Mutating a minibinder against Solirubrobacter ParB

The target was the chromosome partitioning protein ParB from Solirubrobacter, possibly a single domain of it. The site combined an arginine-rich helical surface with a largely nonpolar loop and the neighboring strands. All structures and outcomes here were computed, not measured.

Target sequence: MFKTGGALIDAETAFTRARRGARLRRLRRARVQLPVYSTPHVVTARGGVHEIPIEAIHGTLEPSRATQFDATFAPVRASARRRWERVWIAEERGVMLPPISVVPVDGGYAVRDGHHRVSVARARGAIAIDAAIGY

Starting binder, 94 residues: QDLESFFSFYNHFFDIIDEIDDGDPFDEAFYSLTSFFWRRYQEVEGRDLPAFKREMAERFRRRLEKALEKLDPETRADALRRFEKLEAAFLAAQ

Co-folded model of the target and the binder:
């Protein structure tokens, strides 16, 4: 393993690895599309932040994000790279990021905003993430 | 509902920024604007949210204009047009 020279190199390596994993699963027909849920009317109280399990995040409210990530929230398109790498670097540097935005669906959650954050958190081995839950 | 409008504005703003090739892999605007938004949102009282929305929109606009300074006029006009639609929706939301 090559020693990286900094956070940017580490982020580039992590994105490439995550995307390669998603592409390999696609080629082996093991990749599951990120489910797209209906877009309900969402109401979220200010300051309501809850820690939720990443495994409880089942899909997305945004069809365009279902083309950028697979069902494990691994990045599948190069267009996710810039934001994904910034989020990775922010996590490494301890920058406070806002919570993700989710709505309840089928015993879990669908992401309204924060898909790159979920993807990076999962790639970093997190089991939970801070979320603002809408209803 | 207010937090959702802030997230939508914040994330779609960076959709615009992500399409601009400014040559800065760290993009200090991302970190500066993220810190501004989230730290201030947690401190601002509900009665002050409309003023904070206007301040946030103005600050994000200034950073976009700076990011666009060296780009061709057509690219700048398109990015600003997209931002203005986003800004209008953000400021109109309750």
């Amino acid at each position: 393993m090559f020693k990286t020279g900094g956070a940017l190199i580490d982020a580039e390596t992590a994105f490439t690895r995550a995307r390669r994993g998603a592409r390999l699963r696609r080629l082996r027909r093991a990749r599951v599309q990120l489910p797209v849920y209906s877009t309900p009317h969402v109401v979220t109280a200010r300051g309501g932040v809850h820690e939720i399990p990443i495994e409880a995040i089942h899909g997305t409210l945004e069809p365009s994000r279902a083309t950028q990530f697979d069902a494990t929230f691994a990045p599948v398109r190069a267009s996710a790279r810039r934001r994904w790498e910034r989020v990775w670097i922010a996590e490494e540097r301890g920058v406070m990021l806002p919570p993700i935005s989710v709505v309840p669906v089928d015993g879990g959650y669908a992401v309204r905003d924060g898909h790159h954050r979920v993807s990076v958190a999962r790639a970093r081995g997190a089991i939970a993430i801070d979320a603002a839950i809408g209803y | 509902q207010d937090l959702e409008s802030f997230f939508s504005f914040y994330n779609h703003f960076f959709d615009i920024i992500d399409e601009i090739d400014d040559g800065d892999p760290f993009d200090e605007a991302f970190y500066s604007l993220t810190s501004f938004f989230w730290r201030r949102y947690q401190e601002v009282e509900g009665r002050d949210l409309p003023a904070f929305k206007r301040e946030m929109a103005e600050r994000f606009r200034r950073r976009l204009e700076k990011a666009l300074e060296k780009l061709d006029p057509e690219t700048r006009a398109d990015a600003l047009r997209r931002f203005e639609k986003l800004e209008a929706a953000f400021l109109a939301a309750q």

In the starting model, aspartates in the binder's first helix and the following loop paired with target Arg65, Arg82, Arg83 and Arg86. The binder's second helix lay across target Arg86, Ala90 and the loop from Met96 to Pro99. Each variant was made from, and compared with, the best design so far, called the parent.

The Glu4 to Ala variant was predicted to perform better against the target than the parent. In the binder's first helix, Glu4 had hydrogen-bonded to target Thr44 and Ser101 and formed a salt bridge with Arg112. Alanine simply rested against Arg112, while binder Leu3, Phe7 and His12 picked up contacts with target Arg46, Ala132 and Glu62, respectively. Binder Phe7 lost target Pro98, and binder Phe14 lost a backbone hydrogen bond to target Arg83. The glutamate's polar bonds may not have repaid the cost of removing water from its charge. Ala4 was carried forward.

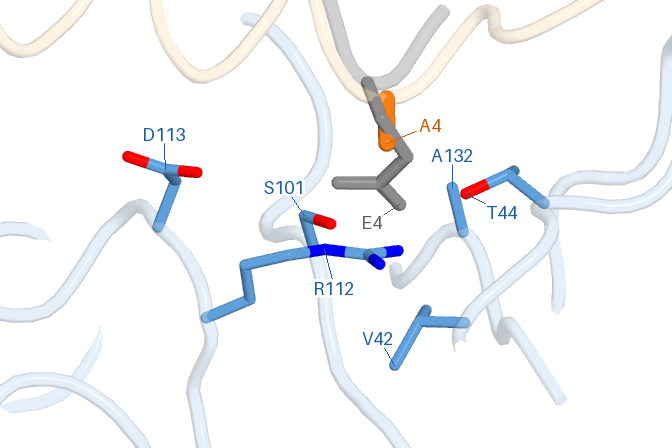
Glu4 to Ala near target Thr44, Ser101 and Arg112, with the old side chain gray, the new one orange and target residues blue. Here and below, any dashes link polar atoms that lie close in one sampled model; a bond that most other predictions lack is treated as absent in the text.

Asp22 to Glu pushed predicted binding sharply downward. Asp22, in the loop after the binder's first helix, had formed a salt bridge with target Arg82, and the variant could not be placed reliably on the target. Since the charge was preserved, the pairing probably depended on the shorter reach of aspartate.

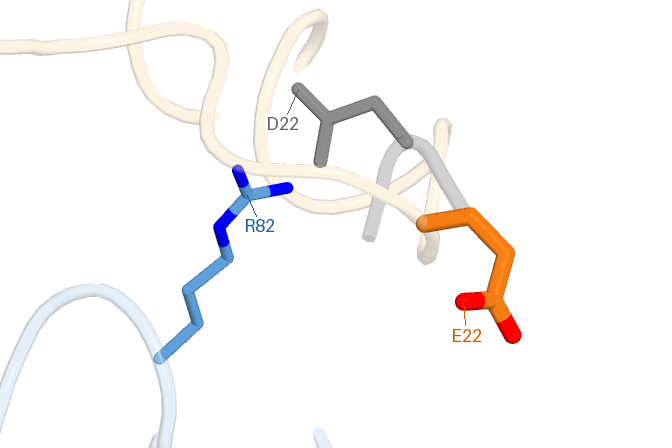
Asp22 to Glu, overlaid on the parent's pose, beside target Arg82.

When Glu45 to Gln was put into the binder, modelled affinity fell. This loop residue had only grazed target Arg46, and glutamine made no lasting contact. Binder Leu3 and His12 lost their hold on target Arg46 and Glu62, although binder Phe7 and Phe14 recovered their earlier contacts. The negative charge may have attracted Arg46 even without a close pairing.

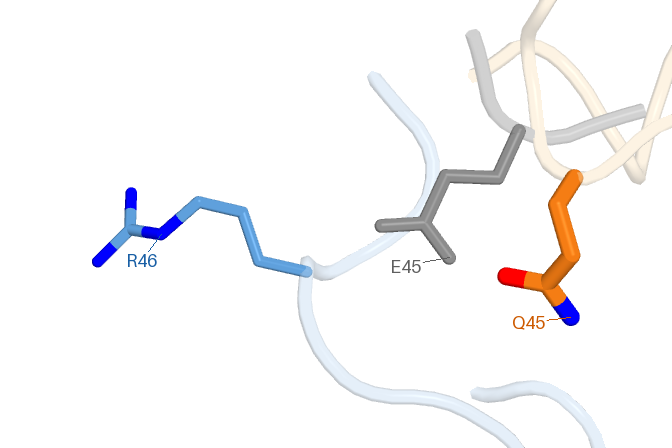
Glu45 to Gln, shown with target Arg46.

Following Phe30 to Asn, the complex showed severely impaired binding in the prediction. Phe30, in the binder's second helix, had lain against target Arg86, and with asparagine no dependable binding arrangement emerged. An aromatic ring can cover much of an arginine side chain, which a small polar amide presumably could not do.

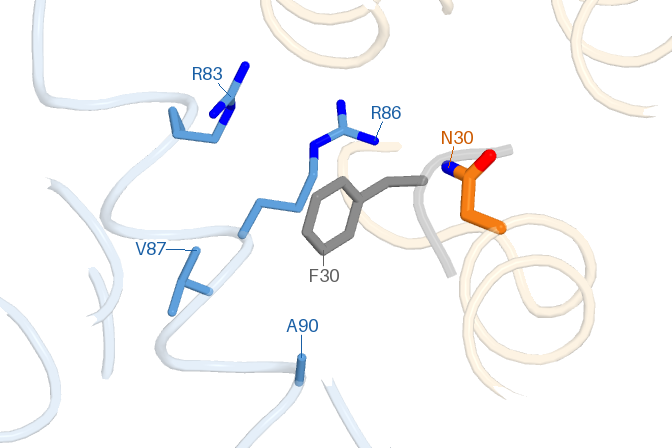
Phe30 to Asn among target Arg83, Arg86, Val87 and Ala90.

The Phe7 to Lys variant lost much of its predicted affinity. From the first helix, Phe7 had pressed against target Pro99, Ser101 and Ala132, whereas the variant's placement was uncertain. Lysine likely brought a charge into a spot better suited to nonpolar packing, on a target already rich in positive residues.

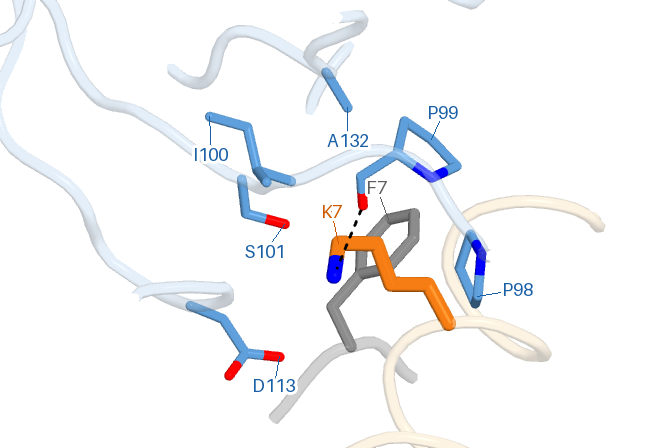
Phe7 to Lys near target Pro99, Ser101 and Ala132.

Against the target, the Thr34 to Ala variant was computed to perform far worse than the parent. Thr34, in the second helix, had touched target Leu97 and Pro98. The variant gave no trustworthy complex to inspect, but alanine may have been too small to fill the space against that loop.

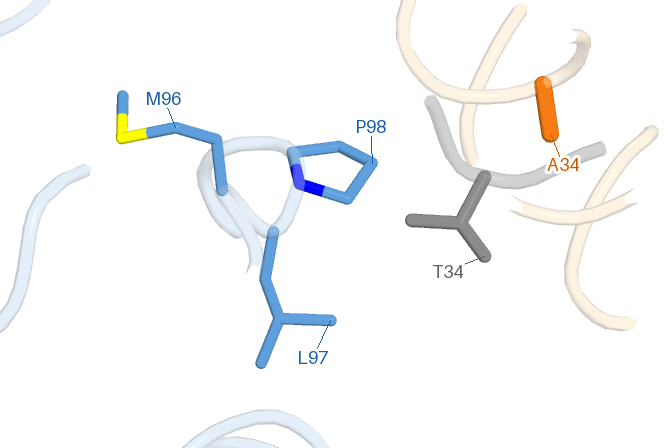
Thr34 to Ala, overlaid on the parent's pose, with target Met96, Leu97 and Pro98.

Ser8 to Pro drove expected binding steeply down. Both residues only brushed target Asp113, but the binder shifted, and its Leu3, His12 and Phe14 lost contacts with target Arg46, Glu62 and Arg83, respectively. Proline lacks the backbone hydrogen that helical bonding needs, so it probably distorted the first helix.

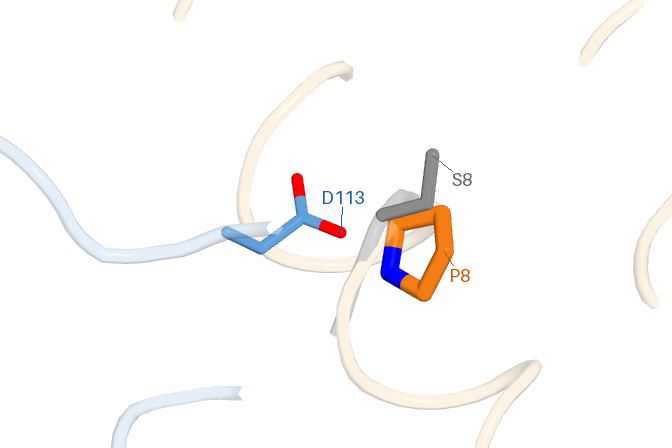
Ser8 to Pro beside target Asp113.

With Phe30 to Gly in the binder, predicted affinity fell a long way. No side chain remained to cover target Arg86, and the model found no convincing fit. Glycine may also have loosened the second helix, but the similar result with asparagine pointed to loss of the ring as the shared cause.

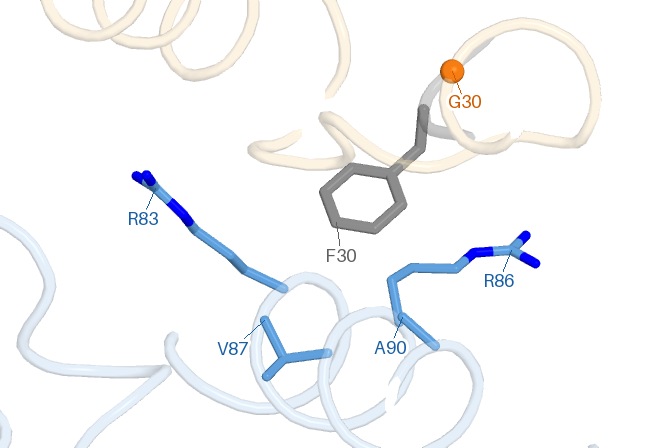
Phe30 to Gly among target Arg83, Arg86, Val87 and Ala90.

Following Phe7 to Ile, the modelled complex showed greatly improved binding. Isoleucine kept the contacts with target Pro99 and Ser101 but gave up Ala132, which binder Leu3 now met in place of target Arg46. Binder Phe14 regained its backbone hydrogen bond to target Arg83, while binder His12 and Thr34 lost target Glu62 and Pro98. Taken with the lysine result, this suggested that the position needed a nonpolar side chain, and that a more compact one let the helix seat better. The design with Ala4 and Ile7 became the parent.

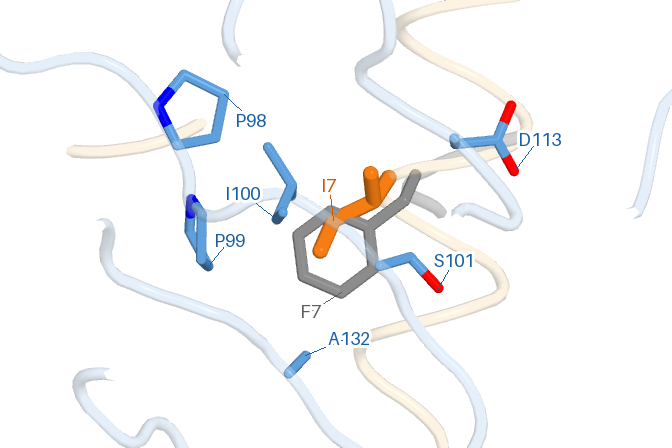
Phe7 to Ile near target Pro99, Ser101 and Ala132.

The Gln42 to Phe variant lost affinity in the prediction. In the second helix, Gln42 had scarcely reached target Met96, whereas phenylalanine nestled against Val49, Met96 and Pro99. Binder Tyr31 and Thr34 also gained contacts, but binder Phe30 and Phe37 came away from target Leu97 and Pro98. The added ring may have won its own packing at the expense of more useful packing along the helix.

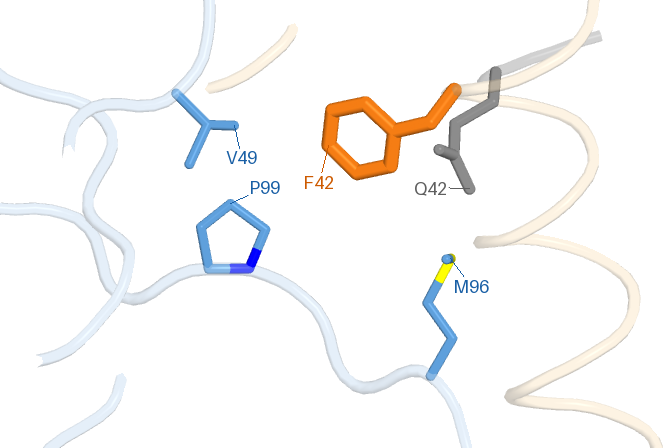
Gln42 to Phe with target Val49, Met96 and Pro99.

The Asp15 to Asn variant was predicted to perform much worse than the parent. Asp15, in the first helix, had formed salt bridges with target Arg65 and Arg83, and asparagine managed only a hydrogen bond to Arg83. The bridge from binder Asp27 to target Arg82 also disappeared. As the two side chains are nearly the same size, the missing charge was the likely cause.

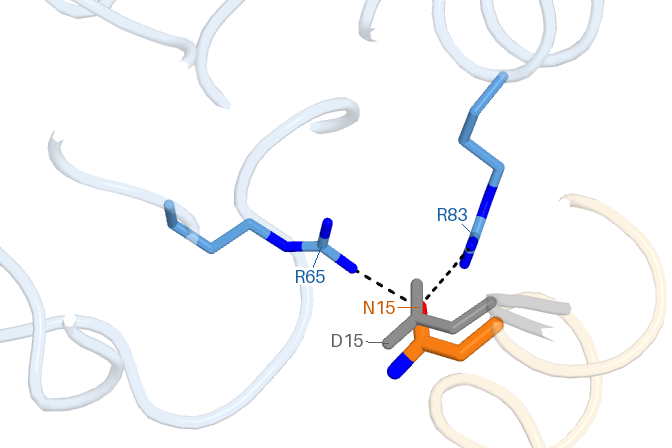
Asp15 to Asn with target Arg65 and Arg83.

Asp27 to Ser sent computed binding far lower. In the loop leading into the second helix, Asp27 had paired with target Arg82 and leaned on Arg86. No reliable complex was obtained with serine, which was probably too short and too neutral to hold these arginines.

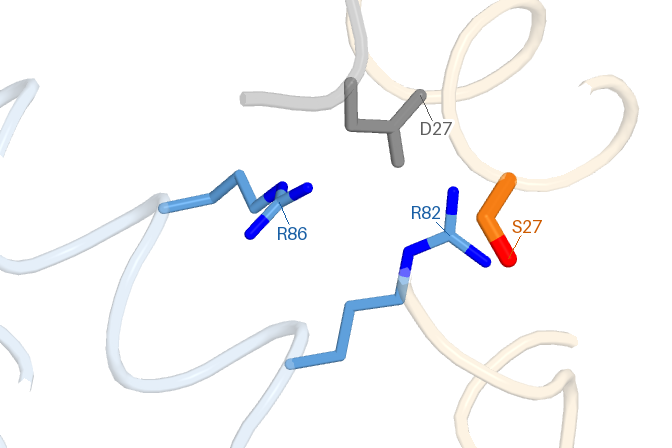
Asp27 to Ser, overlaid on the parent's pose, with target Arg82 and Arg86.

When Asp24 to Glu was introduced, predicted affinity held about level. This loop aspartate had only skimmed target Arg82, and glutamate had no persistent partner. Binder Phe30 lost target Leu97 without evident cost. Unlike position 22, this peripheral position seemed to tolerate extra length. The parent was retained.

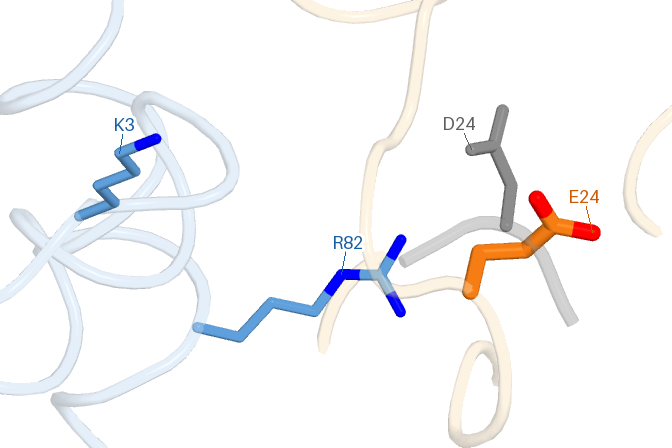
Asp24 to Glu, shown with target Lys3 and Arg82.

After Asp22 to Leu, the complex showed much weaker modelled binding. The salt bridge with target Arg82 gave way to a glancing contact. The start of the binder's first helix gained packing on target Tyr135 and Pro98, but binder Phe30 left target Arg86 and Leu97, and binder Thr34 also left Leu97. Together with the glutamate result, this implied that position 22 needed both the charge and the short side chain.

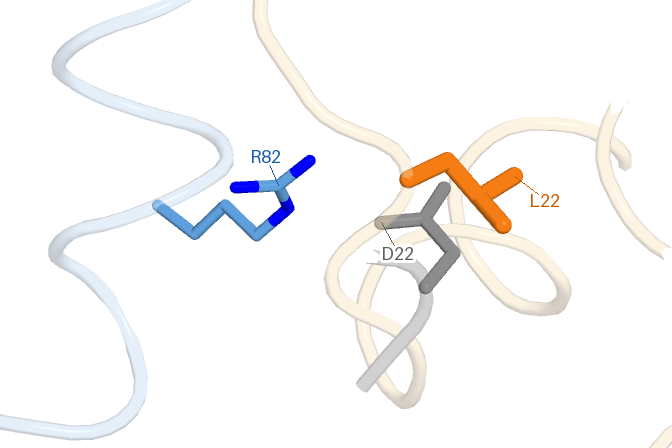
Asp22 to Leu beside target Arg82.

The Thr75 to Glu variant roughly kept its predicted affinity. Neither residue, in the binder's fourth helix, engaged the target steadily. Elsewhere, binder Asp21 and Gly23 gained backbone hydrogen bonds to target Arg82, while binder Asp27 let go of Arg82 and Arg86. These changes may have offset one another, though no direct contact explained why they arose. The mutation was not carried forward.

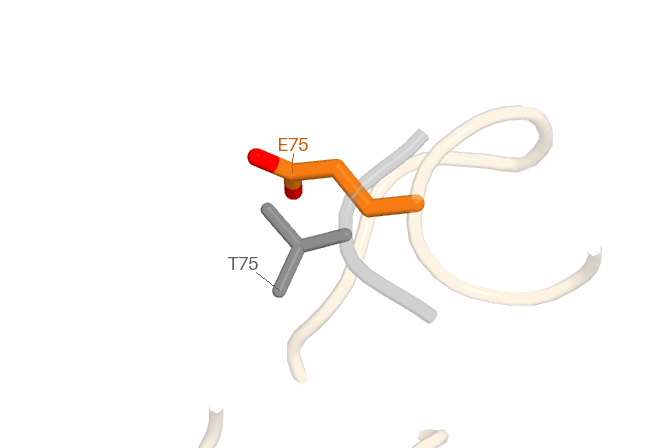
Thr75 to Glu, with no target residue close enough to be drawn.

Against the target, the Thr34 to Phe variant was expected to perform far worse than the parent. Threonine had sat against target Leu97, and with phenylalanine the binder's position became uncertain. The ring probably crowded the target loop. Since alanine had also fared badly, the space appeared to suit an intermediate size, although a role for the threonine hydroxyl could not be excluded.

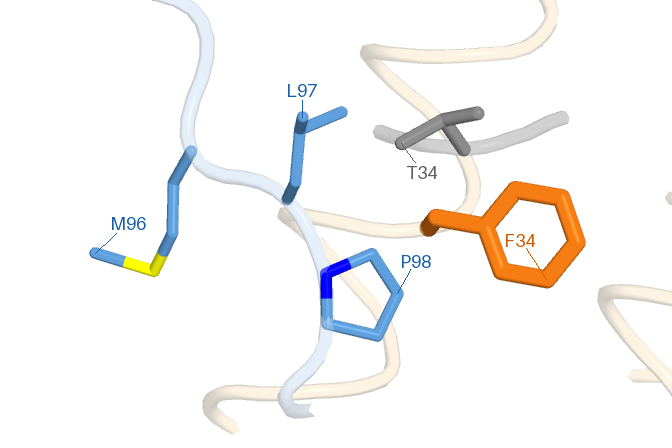
Thr34 to Phe with target Met96, Leu97 and Pro98.

The best design overall carried Glu4 to Ala and Phe7 to Ile. It was predicted to bind far better than the starting binder, with a confidently modelled interface.

Final sequence: QDLASFISFYNHFFDIIDEIDDGDPFDEAFYSLTSFFWRRYQEVEGRDLPAFKREMAERFRRRLEKALEKLDPETRADALRRFEKLEAAFLAAQ

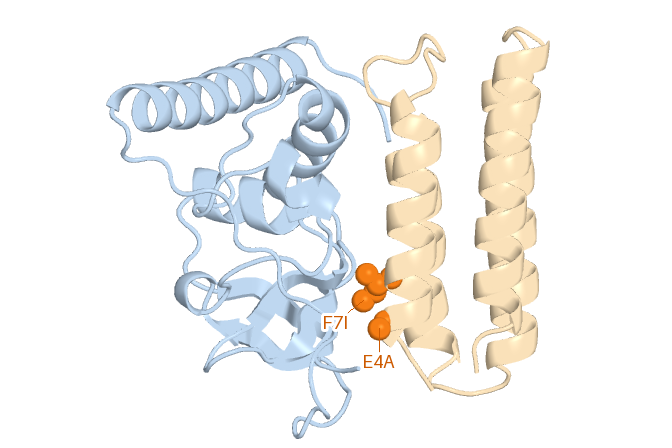
The final complex, with the target pale blue, the binder pale orange, and binder Ala4 and Ile7 as orange spheres.

The predictions favored a binder that met the target's arginines with well-placed negative charges: Asp15 for target Arg65 and Arg83, and Asp22 and Asp27 for target Arg82. They also favored closely fitted packing, with a ring at binder position 30 over target Arg86, threonine at 34 against target Leu97, a compact nonpolar residue at 7 against target Pro99 and Ser101, and alanine over glutamate at 4. Binder Asp18, Tyr31, Phe37 and Trp38 also lined the modelled interface, but were not varied.

The changes to avoid, by these predictions, were neutralizing the binder's acidic residues at 15, 22, 27 or 45, lengthening Asp22, stripping the ring from Phe30, and placing lysine at 7 or proline within the first helix. Shrinking Thr34 was disfavored too, as was an aromatic ring at 34 or 42, even though the one at 42 made new contacts.